# Shaping a minibinder against DinB

The target is the bacterial damage-inducible protein DinB.

Target sequence: MYCTIPDFLLEWQEESAATEKLLAQLTDESLHQRITSEGRTLGRLVWHVVQTMTEMPHRAGLFPTDELENQPCPPAKDTRTEYVRAAAAVADAVVRQWTDDQLRDEVEMYGEVWSKGRVLSVLVRHQAHHRGQMTVLMRQAGLRVPGVYGPAREEWAEMGVPAME

Starting binder sequence: GFSFSDPADYYRFLIPLAAILYREAYDKAREEAKKNDTPFSDKAAQKLFDEMFDAAIEALEKLQ

Structure prediction before any mutation:
């Protein structure tokens, strides 16, 4: 849980850059990739991540509307663009509307009571969870998967170093 | 020069700037409250932050 707004902002920059880095590798073809024939597509998964970034802040009172509500998943390039715009909008709204002391204030979220600090933590954790799912689907689709929390297997090879397992 | 045609470039620079200016504005507002023997005001600190951040953004846009 974040104790200050600046601590959230700096982590948000790192975490959102990690998500964008993966989104930049997507192709329109790859959006159809599934783990199983009945499973969620990569396109639905990545768009869910983007839509949550306008839905949760709207529910928390940071945005007057849920701007991406009921919008279909766009082509891969536009998905990245929408993600970056939403990530910037979240950071701007938080730093302009919330204060350190307000992070303990409570909001209603999905029938529960969450602190504002918890809302921010869930925004970060939700993306980290789904990035794990994204990298699996991206590899199955034959996409290059860049390193998120360190060099990827492919990046170690390019540097002439055996990949860590 | 900065360009606003790619939100990623703007985003990459503005978040660290906002973090710095937030701390600076809130510290300054606390110092003013102590100096004037008045209660610290979140609203006053937020207003100062908004002014500093908007001014910094405007200055960066003019360097393009």
């Amino acid at each position: 849980m974040y104790c200050t707004i600046p601590d959230f902002l700096l982590e948000w920059q790192e975490e959102s850059a990690a998500t964008e880095k993966l989104l930049a590798q997507l192709t329109d073809e790859s959006l159809h990739q599934r783990i199983t024939s009945e499973g969620r597509t990569l396109g639905r998964l990545v768009w869910h991540v983007v839509q949550t970034m306008t839905e949760m802040p709207h529910r928390a009172g940071l945005f007057p509307t849920d701007e991406l509500e009921n919008q279909p998943c766009p082509p891969a390039k536009d998905t990245r663009t929408e993600y970056v715009r939403a990530a910037a909008a979240v950071a701007d709204a938080v730093v302009r509307q919330w204060t350190d002391d307000q992070l303990r204030d409570e909001v209603e979220m999905y029938g529960e009571v969450w602190s504002k600090g918890r809302v921010l933590s869930v925004l970060v954790r939700h993306q980290a969870h789904h990035r794990g799912q994204m990298t699996v689907l991206m590899r199955q689709a034959g996409l290059r998967v860049p390193g998120v929390y360190g060099p990827a297997r492919e990046e170690w090879a390019e540097m002439g170093v055996p990949a860590m397992e | 020069g900065f360009s606003f045609s790619d939100p990623a470039d703007y985003y990459r620079f503005l978040i660290p700037l906002a973090a710095i200016l937030y701390r600076e504005a809130y510290d300054k507002a606390r110092e003013e409250a102590k100096k004037n023997d008045t209660p610290f005001s979140d609203k006053a600190a937020q207003k100062l932050f908004d002014e500093m951040f908007d001014a910094a953004i405007e200055a960066l846009e003019k360097l393009q």

All structures here are computer models, and every effect on binding is predicted from them rather than measured.

## The start of helix 1

The first variant changes the binder's arginine 12 to histidine and proline 16 to threonine. Both original residues meet target Gln13, the arginine through a backbone hydrogen bond and the proline through packing. The pair is predicted to weaken binding greatly, so the starting design remains the baseline, the best design so far, on which variants are built and judged.

His12 rests on target Ala17, and Thr16 hardly reaches Gln13. Binder Tyr11 trades its hydrogen bonds to target Trp12 and Ser16 for contact with Val84 and Arg85. The helix may be seated less well, though either substitution could be responsible.

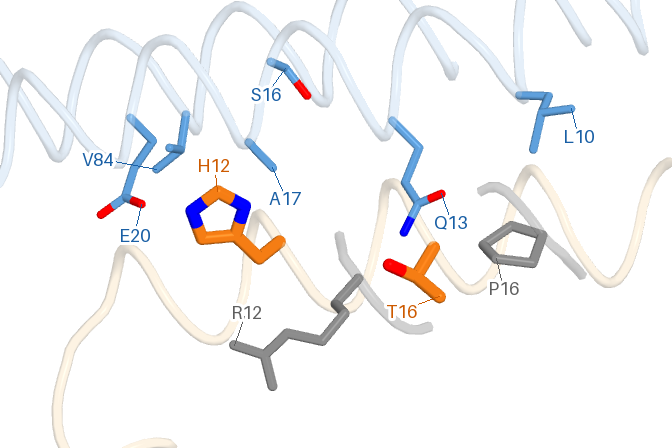
Arginine 12 to histidine and proline 16 to threonine near target Gln13 and Ala17, with old side chains gray, new ones orange and target residues blue. Only one of the repeated predictions is pictured each time, with dashes for its possible hydrogen bonds; some don't hold up in repeat predictions, and the text doesn't count them.

Next, binder aspartate 6 to alanine is paired with proline 7 to tyrosine. The old residues only graze target Arg80 and Val84, respectively. Predicted binding is essentially unchanged, and the baseline stays. Ala6 has no stable partner, and Tyr7 just brushes target Asp92. Binder Tyr11 again loses its hydrogen bonds, which suggests that they alone do not explain the previous result.

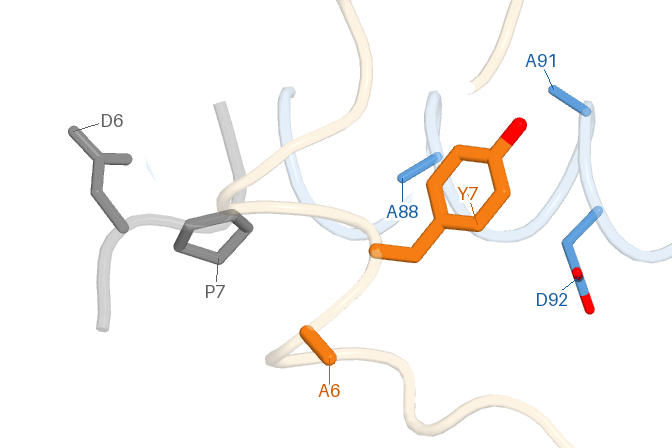
Aspartate 6 to alanine and proline 7 to tyrosine, with the old binder overlaid on the new pose beside target Ala88, Ala91 and Asp92.

## Helix 2 opposite target Thr99 and Arg96

Binder Asp42 lies against target Thr99 and hydrogen-bonds to it, close to the like charge of target Asp101. Changing aspartate 42 to serine gives a predicted loss. Serine scarcely reaches either residue, so the Thr99 contact is probably worth more than any relief from repulsion.

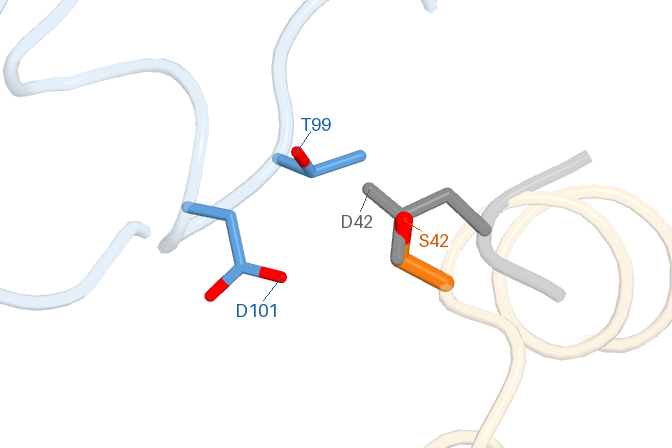
Aspartate 42 to serine beside target Thr99 and Asp101.

Farther along helix 2, phenylalanine 53 to leucine replaces a ring that rests on target Arg96. This variant ranks lower. Leucine still touches Arg96, although binder Gln46 stops packing there and binder Tyr11 loses some contacts. A flat aromatic face may suit the arginine better than a branched side chain does.

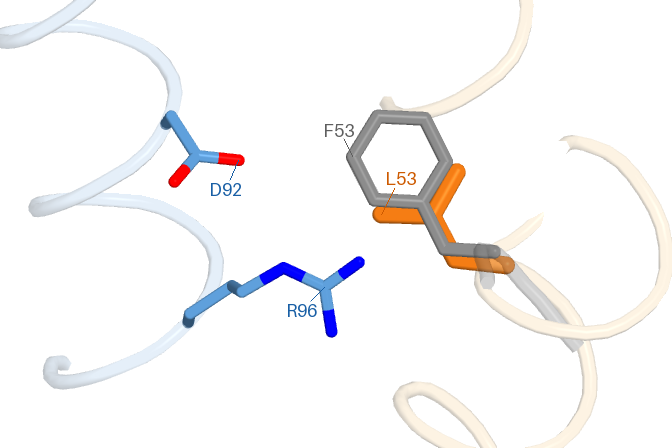
Phenylalanine 53 to leucine beside target Asp92 and Arg96.

## The contact faces of both helices

The next variant combines binder arginine 12 to phenylalanine with aspartate 50 to asparagine. Arg12 has its backbone hydrogen bond with target Gln13, while Asp50, on helix 2, forms a salt bridge with target Arg96. Predicted binding is improved, and both substitutions enter the baseline.

Phe12 lies across target Ser16 and Ala17, and Asn50 holds Arg96 with a hydrogen bond, while binder Gln46 loses its bond to the backbone of target Val95. Covering small side chains with a ring is a plausible source of the gain, but neither substitution is tested alone.

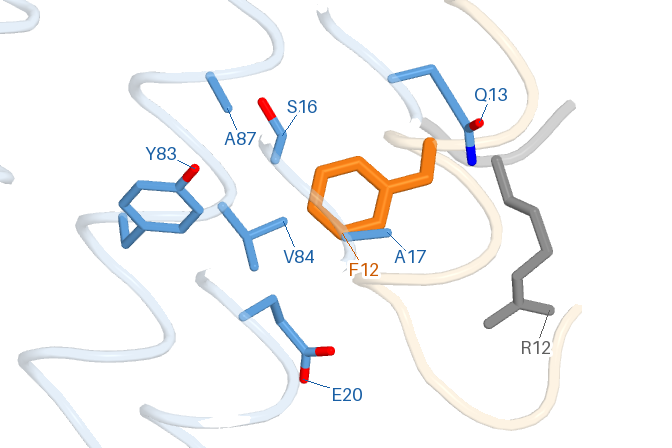
Arginine 12 to phenylalanine near target Gln13, Ser16, Ala17 and Val84.

On helix 1, binder Ile15 nestles among target Leu9, Gln13 and Ala91. Changing isoleucine 15 to glutamate brings a large predicted loss. Glutamate bonds to the backbone of Gln13 but gives up Leu9, and binder Asp6, Ala8 and Phe12 lose their baseline contacts with target Arg80, Val84 and Ser16, respectively. Burying a charge in this fairly nonpolar patch probably costs more than the hydrogen bond repays.

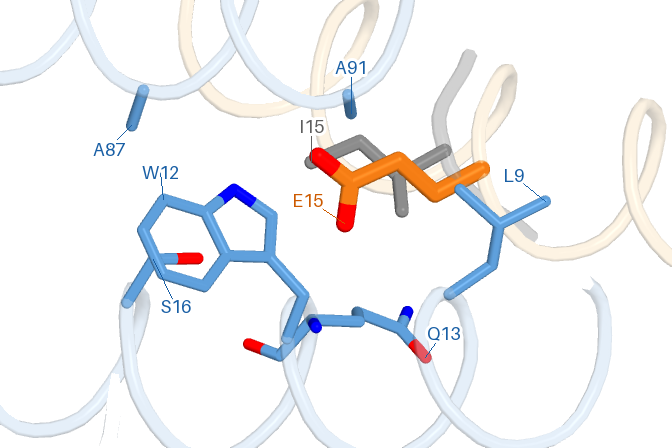
Isoleucine 15 to glutamate among target Leu9, Gln13 and Ala91.

Binder asparagine 50 to histidine replaces the amide that hydrogen-bonds to target Arg96. The variant ranks far lower. Histidine leans on Arg96 and bonds to its backbone. The ring may fit less comfortably than the amide, but the contacts do not explain so large a drop.

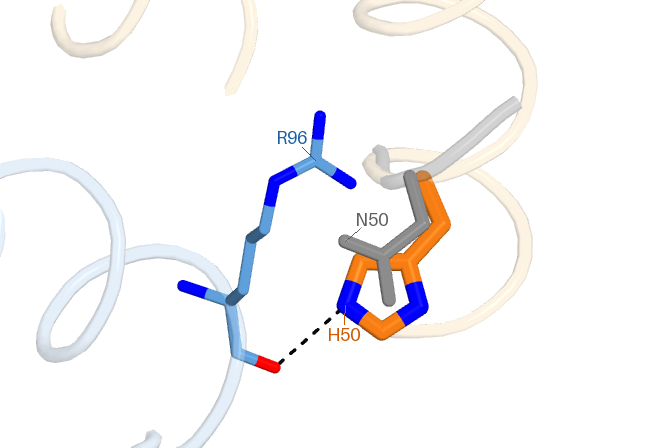
Asparagine 50 to histidine beside target Arg96.

Binder Ala18, on helix 1, touches target Val95. Changing alanine 18 to glutamate is predicted to weaken binding sharply. The Val95 contact survives, but the new carboxylate sits near target Asp92, making charge repulsion the likely cause.

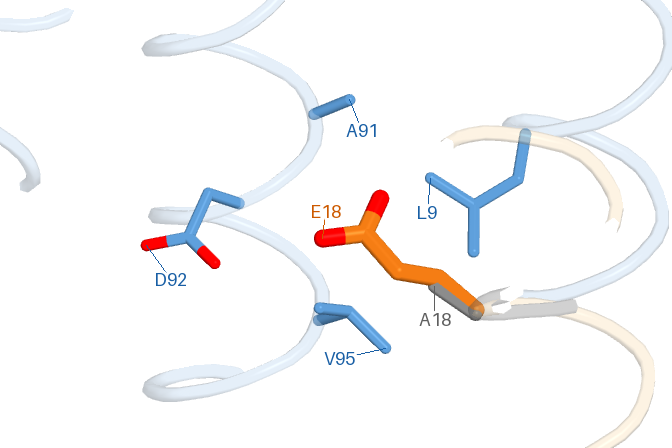
Alanine 18 to glutamate near target Asp92 and Val95.

Binder alanine 8 to tryptophan, on helix 1, comes with phenylalanine 49 to leucine, on helix 2. The old residues contact target Val84 and Val95, respectively. Predicted binding is greatly reduced. Both contacts persist and Trp8 also reaches target Glu20, but binder Asp6 loses its salt bridge to target Arg80, and binder Phe12 leaves target Ser16. Added bulk at position 8, the missing ring at 49, or both could be responsible.

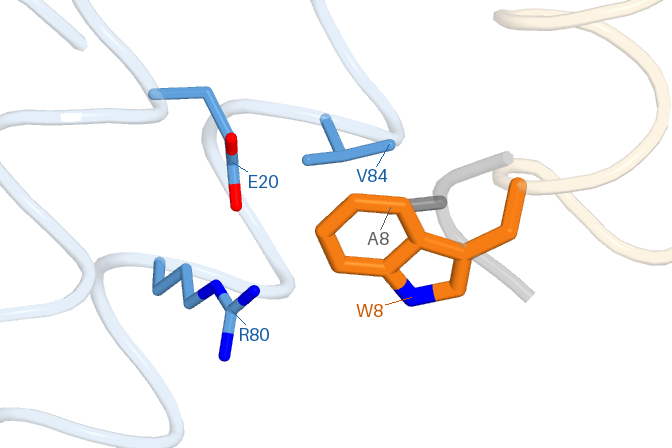
Alanine 8 to tryptophan near target Glu20, Arg80 and Val84.

## Packing around target Arg96 and Leu9

Binder phenylalanine 53 to valine puts a short, branched side chain where the ring meets target Arg96. The predicted loss is large. The modelled binder has no reliable placement, so new contacts cannot be read. Valine may be too short to replace the ring, and it is also less at home in a helix.

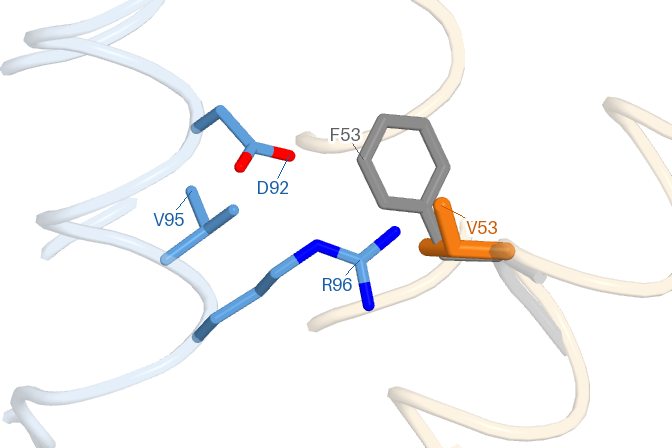
Phenylalanine 53 to valine with target Asp92, Val95 and Arg96.

Phenylalanine 53 to leucine now returns, removing the ring from target Arg96 in a binder that carries Phe12 and Asn50. It ranks far below this baseline. Leucine again keeps contact with Arg96, so its losses in both backgrounds suggest that the shape of the contact matters.

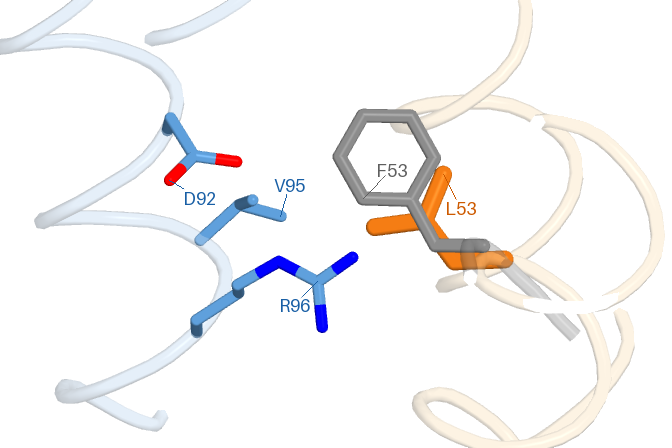
Phenylalanine 53 to leucine with target Asp92, Val95 and Arg96.

Another variant joins binder alanine 19 to valine with phenylalanine 53 to histidine. Ala19, on helix 1, touches target Pro6 and Leu10, while Phe53 covers target Arg96. Predicted binding is reduced. Val19 adds target Leu9 and His53 hydrogen-bonds to Arg96, but binder Asn50 loses its own bond to that arginine, and binder Arg23 loses its salt bridge to target Asp7. The new contacts may merely displace useful ones, and the two substitutions cannot be judged separately.

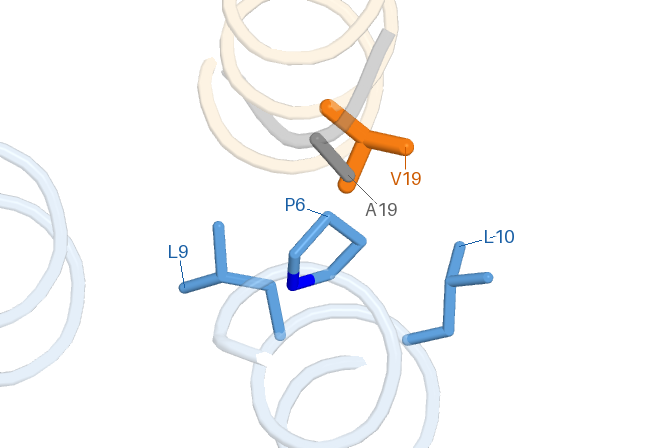
Alanine 19 to valine beside target Pro6, Leu9 and Leu10.

Binder isoleucine 15 to leucine is tried with asparagine 50 to serine. Ile15 contacts target Leu9, Gln13 and Ala91, and Asn50 bonds to target Arg96. The result is a predicted loss. Leu15 keeps Gln13 but exchanges the others for target Trp12, while Ser50 falls almost out of reach of Arg96. Either the altered branching or the shorter polar side chain could account for it.

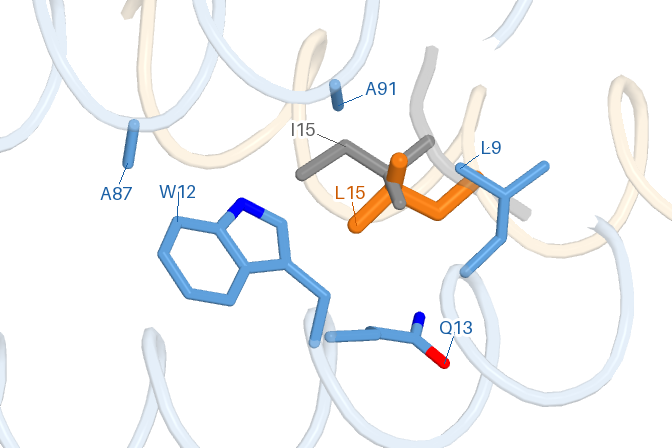
Isoleucine 15 to leucine among target Leu9, Trp12, Gln13 and Ala91.

## Polar contacts and outlying positions

Binder Arg23, on helix 1, rests against target Pro6 and forms a salt bridge with target Asp7. Changing arginine 23 to lysine is predicted to weaken binding. Lysine keeps Pro6 but loses the bridge despite its equal charge, perhaps because it lacks the reach of arginine's forked tip.

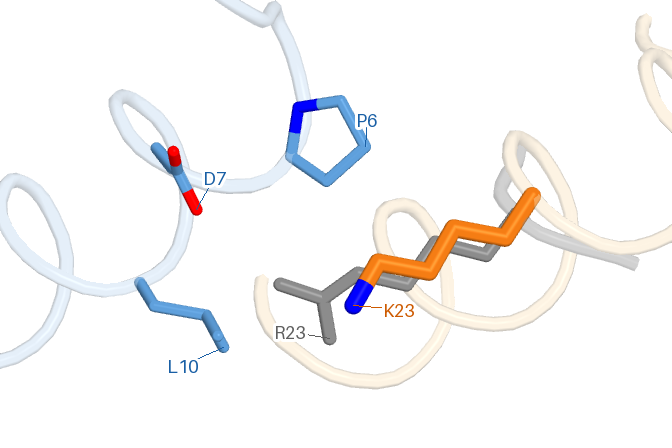
Arginine 23 to lysine near target Pro6 and Asp7.

On helix 2, binder Gln46 bonds to the backbone of target Arg96 and touches target Thr99. With glutamine 46 to leucine, predicted binding is about the same, and the baseline keeps glutamine. Leucine lies against target Arg96, Gln97 and Thr99, so broader packing may offset the missing hydrogen bond.

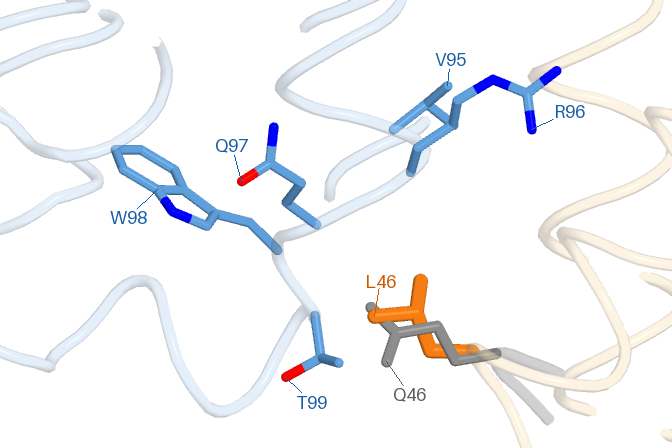
Glutamine 46 to leucine beside target Arg96, Gln97 and Thr99.

Binder aspartate 37 to glycine, in a loop, accompanies leucine 60 to isoleucine, on helix 2. Neither old residue has a lasting contact with the target. The variant ranks about level with the baseline and is not kept. The new residues find no steady partner either, which probably explains the neutral result.

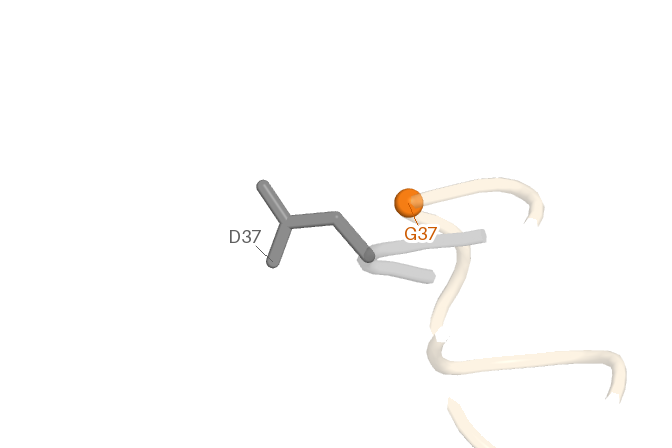
Aspartate 37 to glycine, with no target residue near enough to show.

Binder aspartate 54 to glutamine changes a helix 2 residue that forms a salt bridge with target Arg96. Predicted binding is strongly reduced. Gln54 only skims Arg96, binder Asn50 loses its hydrogen bond there, and binder Phe12 leaves target Ala17. With position 50 already neutral, Asp54 may supply the charge that holds the arginine in place.

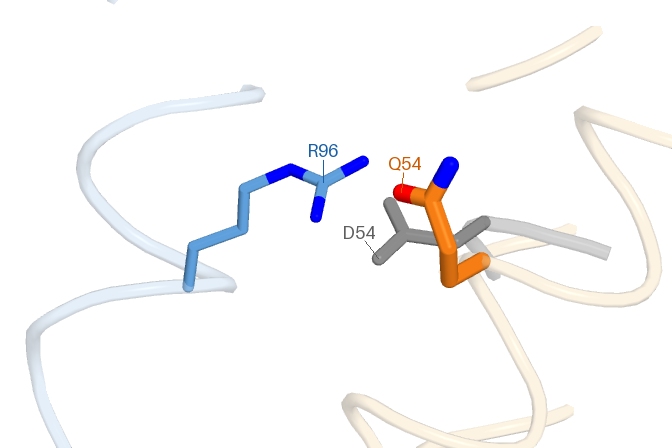
Aspartate 54 to glutamine beside target Arg96.

## Around target Asp92 and Val95

Binder alanine 18 to threonine enlarges the helix 1 residue that touches target Val95. This is a predicted gain, and Thr18 joins the baseline. Threonine contacts both Ala91 and Val95 of the target, and the binder shifts position. Binder Ala8 and Tyr11 reach target Thr81, and binder Asp9 forms a salt bridge with target Arg80, while binder Ala8, Tyr11 and Phe12 leave target Val84, Ala88 and Ser16, respectively. Modest, uncharged bulk seems to fit where glutamate does not, though the shift itself may contribute.

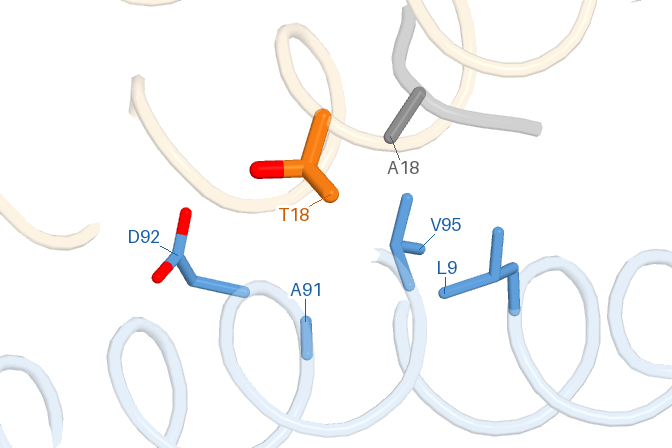
Alanine 18 to threonine near target Ala91 and Val95.

In this baseline, binder Phe49 lies against target Val95 and Arg96. Changing phenylalanine 49 to tyrosine is predicted to strengthen binding, and the substitution is kept. The ring retains both contacts and adds a hydrogen bond to target Asp92, which binder Phe53 now also touches. The hydroxyl probably helps by gaining a polar partner without sacrificing packing.

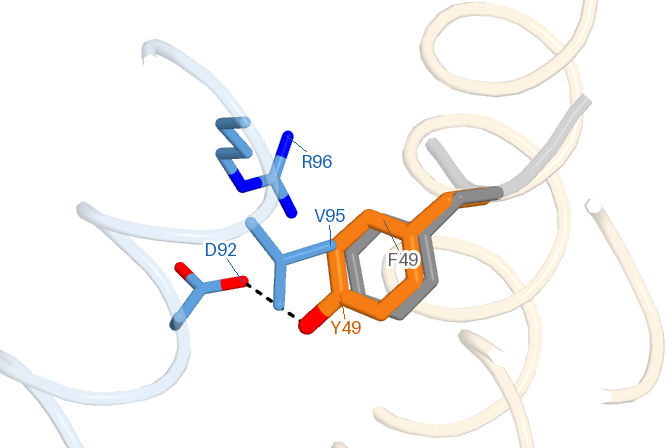
Phenylalanine 49 to tyrosine beside target Asp92, Val95 and Arg96.

## The interface as a whole

The best design carries arginine 12 to phenylalanine, alanine 18 to threonine, phenylalanine 49 to tyrosine and aspartate 50 to asparagine. It ranks far higher than the start, and its interface is modelled with confidence.

Final binder sequence: GFSFSDPADYYFFLIPLTAILYREAYDKAREEAKKNDTPFSDKAAQKLYNEMFDAAIEALEKLQ

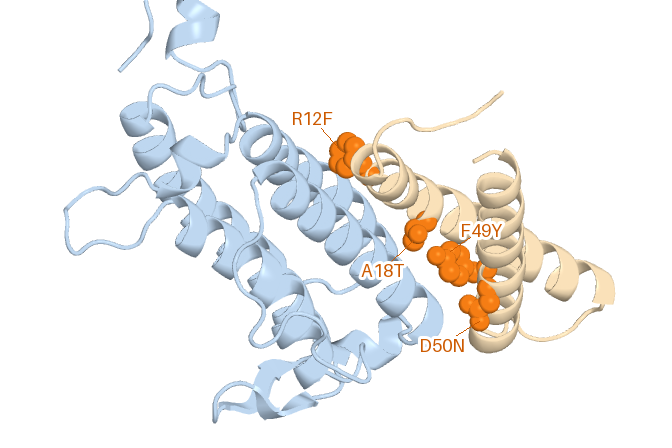
The final complex, with the target pale blue, the binder pale orange and side chains that differ from the start as orange spheres.

On helix 1, the predictions favor uncharged, well-fitted side chains in the middle of the interface: isoleucine at 15, now against target Gln13, Ala87 and Ala88, and threonine at 18, against target Ala91 and Val95. Phenylalanine at 12, now against target Ala17, Glu20 and Val84, is supported only together with Asn50. Binder Tyr11 and Tyr22 extend the packing, and binder Asp6 and Asp9 pair with target Arg80, though none of these is tested alone. Arginine is preferred to lysine at 23, at least before the binder shifts.

On helix 2, the predictions favor surrounding target Arg96 and Asp92 with tyrosine at 49, asparagine at 50, phenylalanine at 53 and a negatively charged aspartate at 54. Aspartate at 42 suits target Thr99 better than serine does, while position 46 accepts glutamine or leucine. The predictions argue against glutamate at 15 or 18, histidine at 50, an aliphatic side chain at 53, and removing the charge at 54.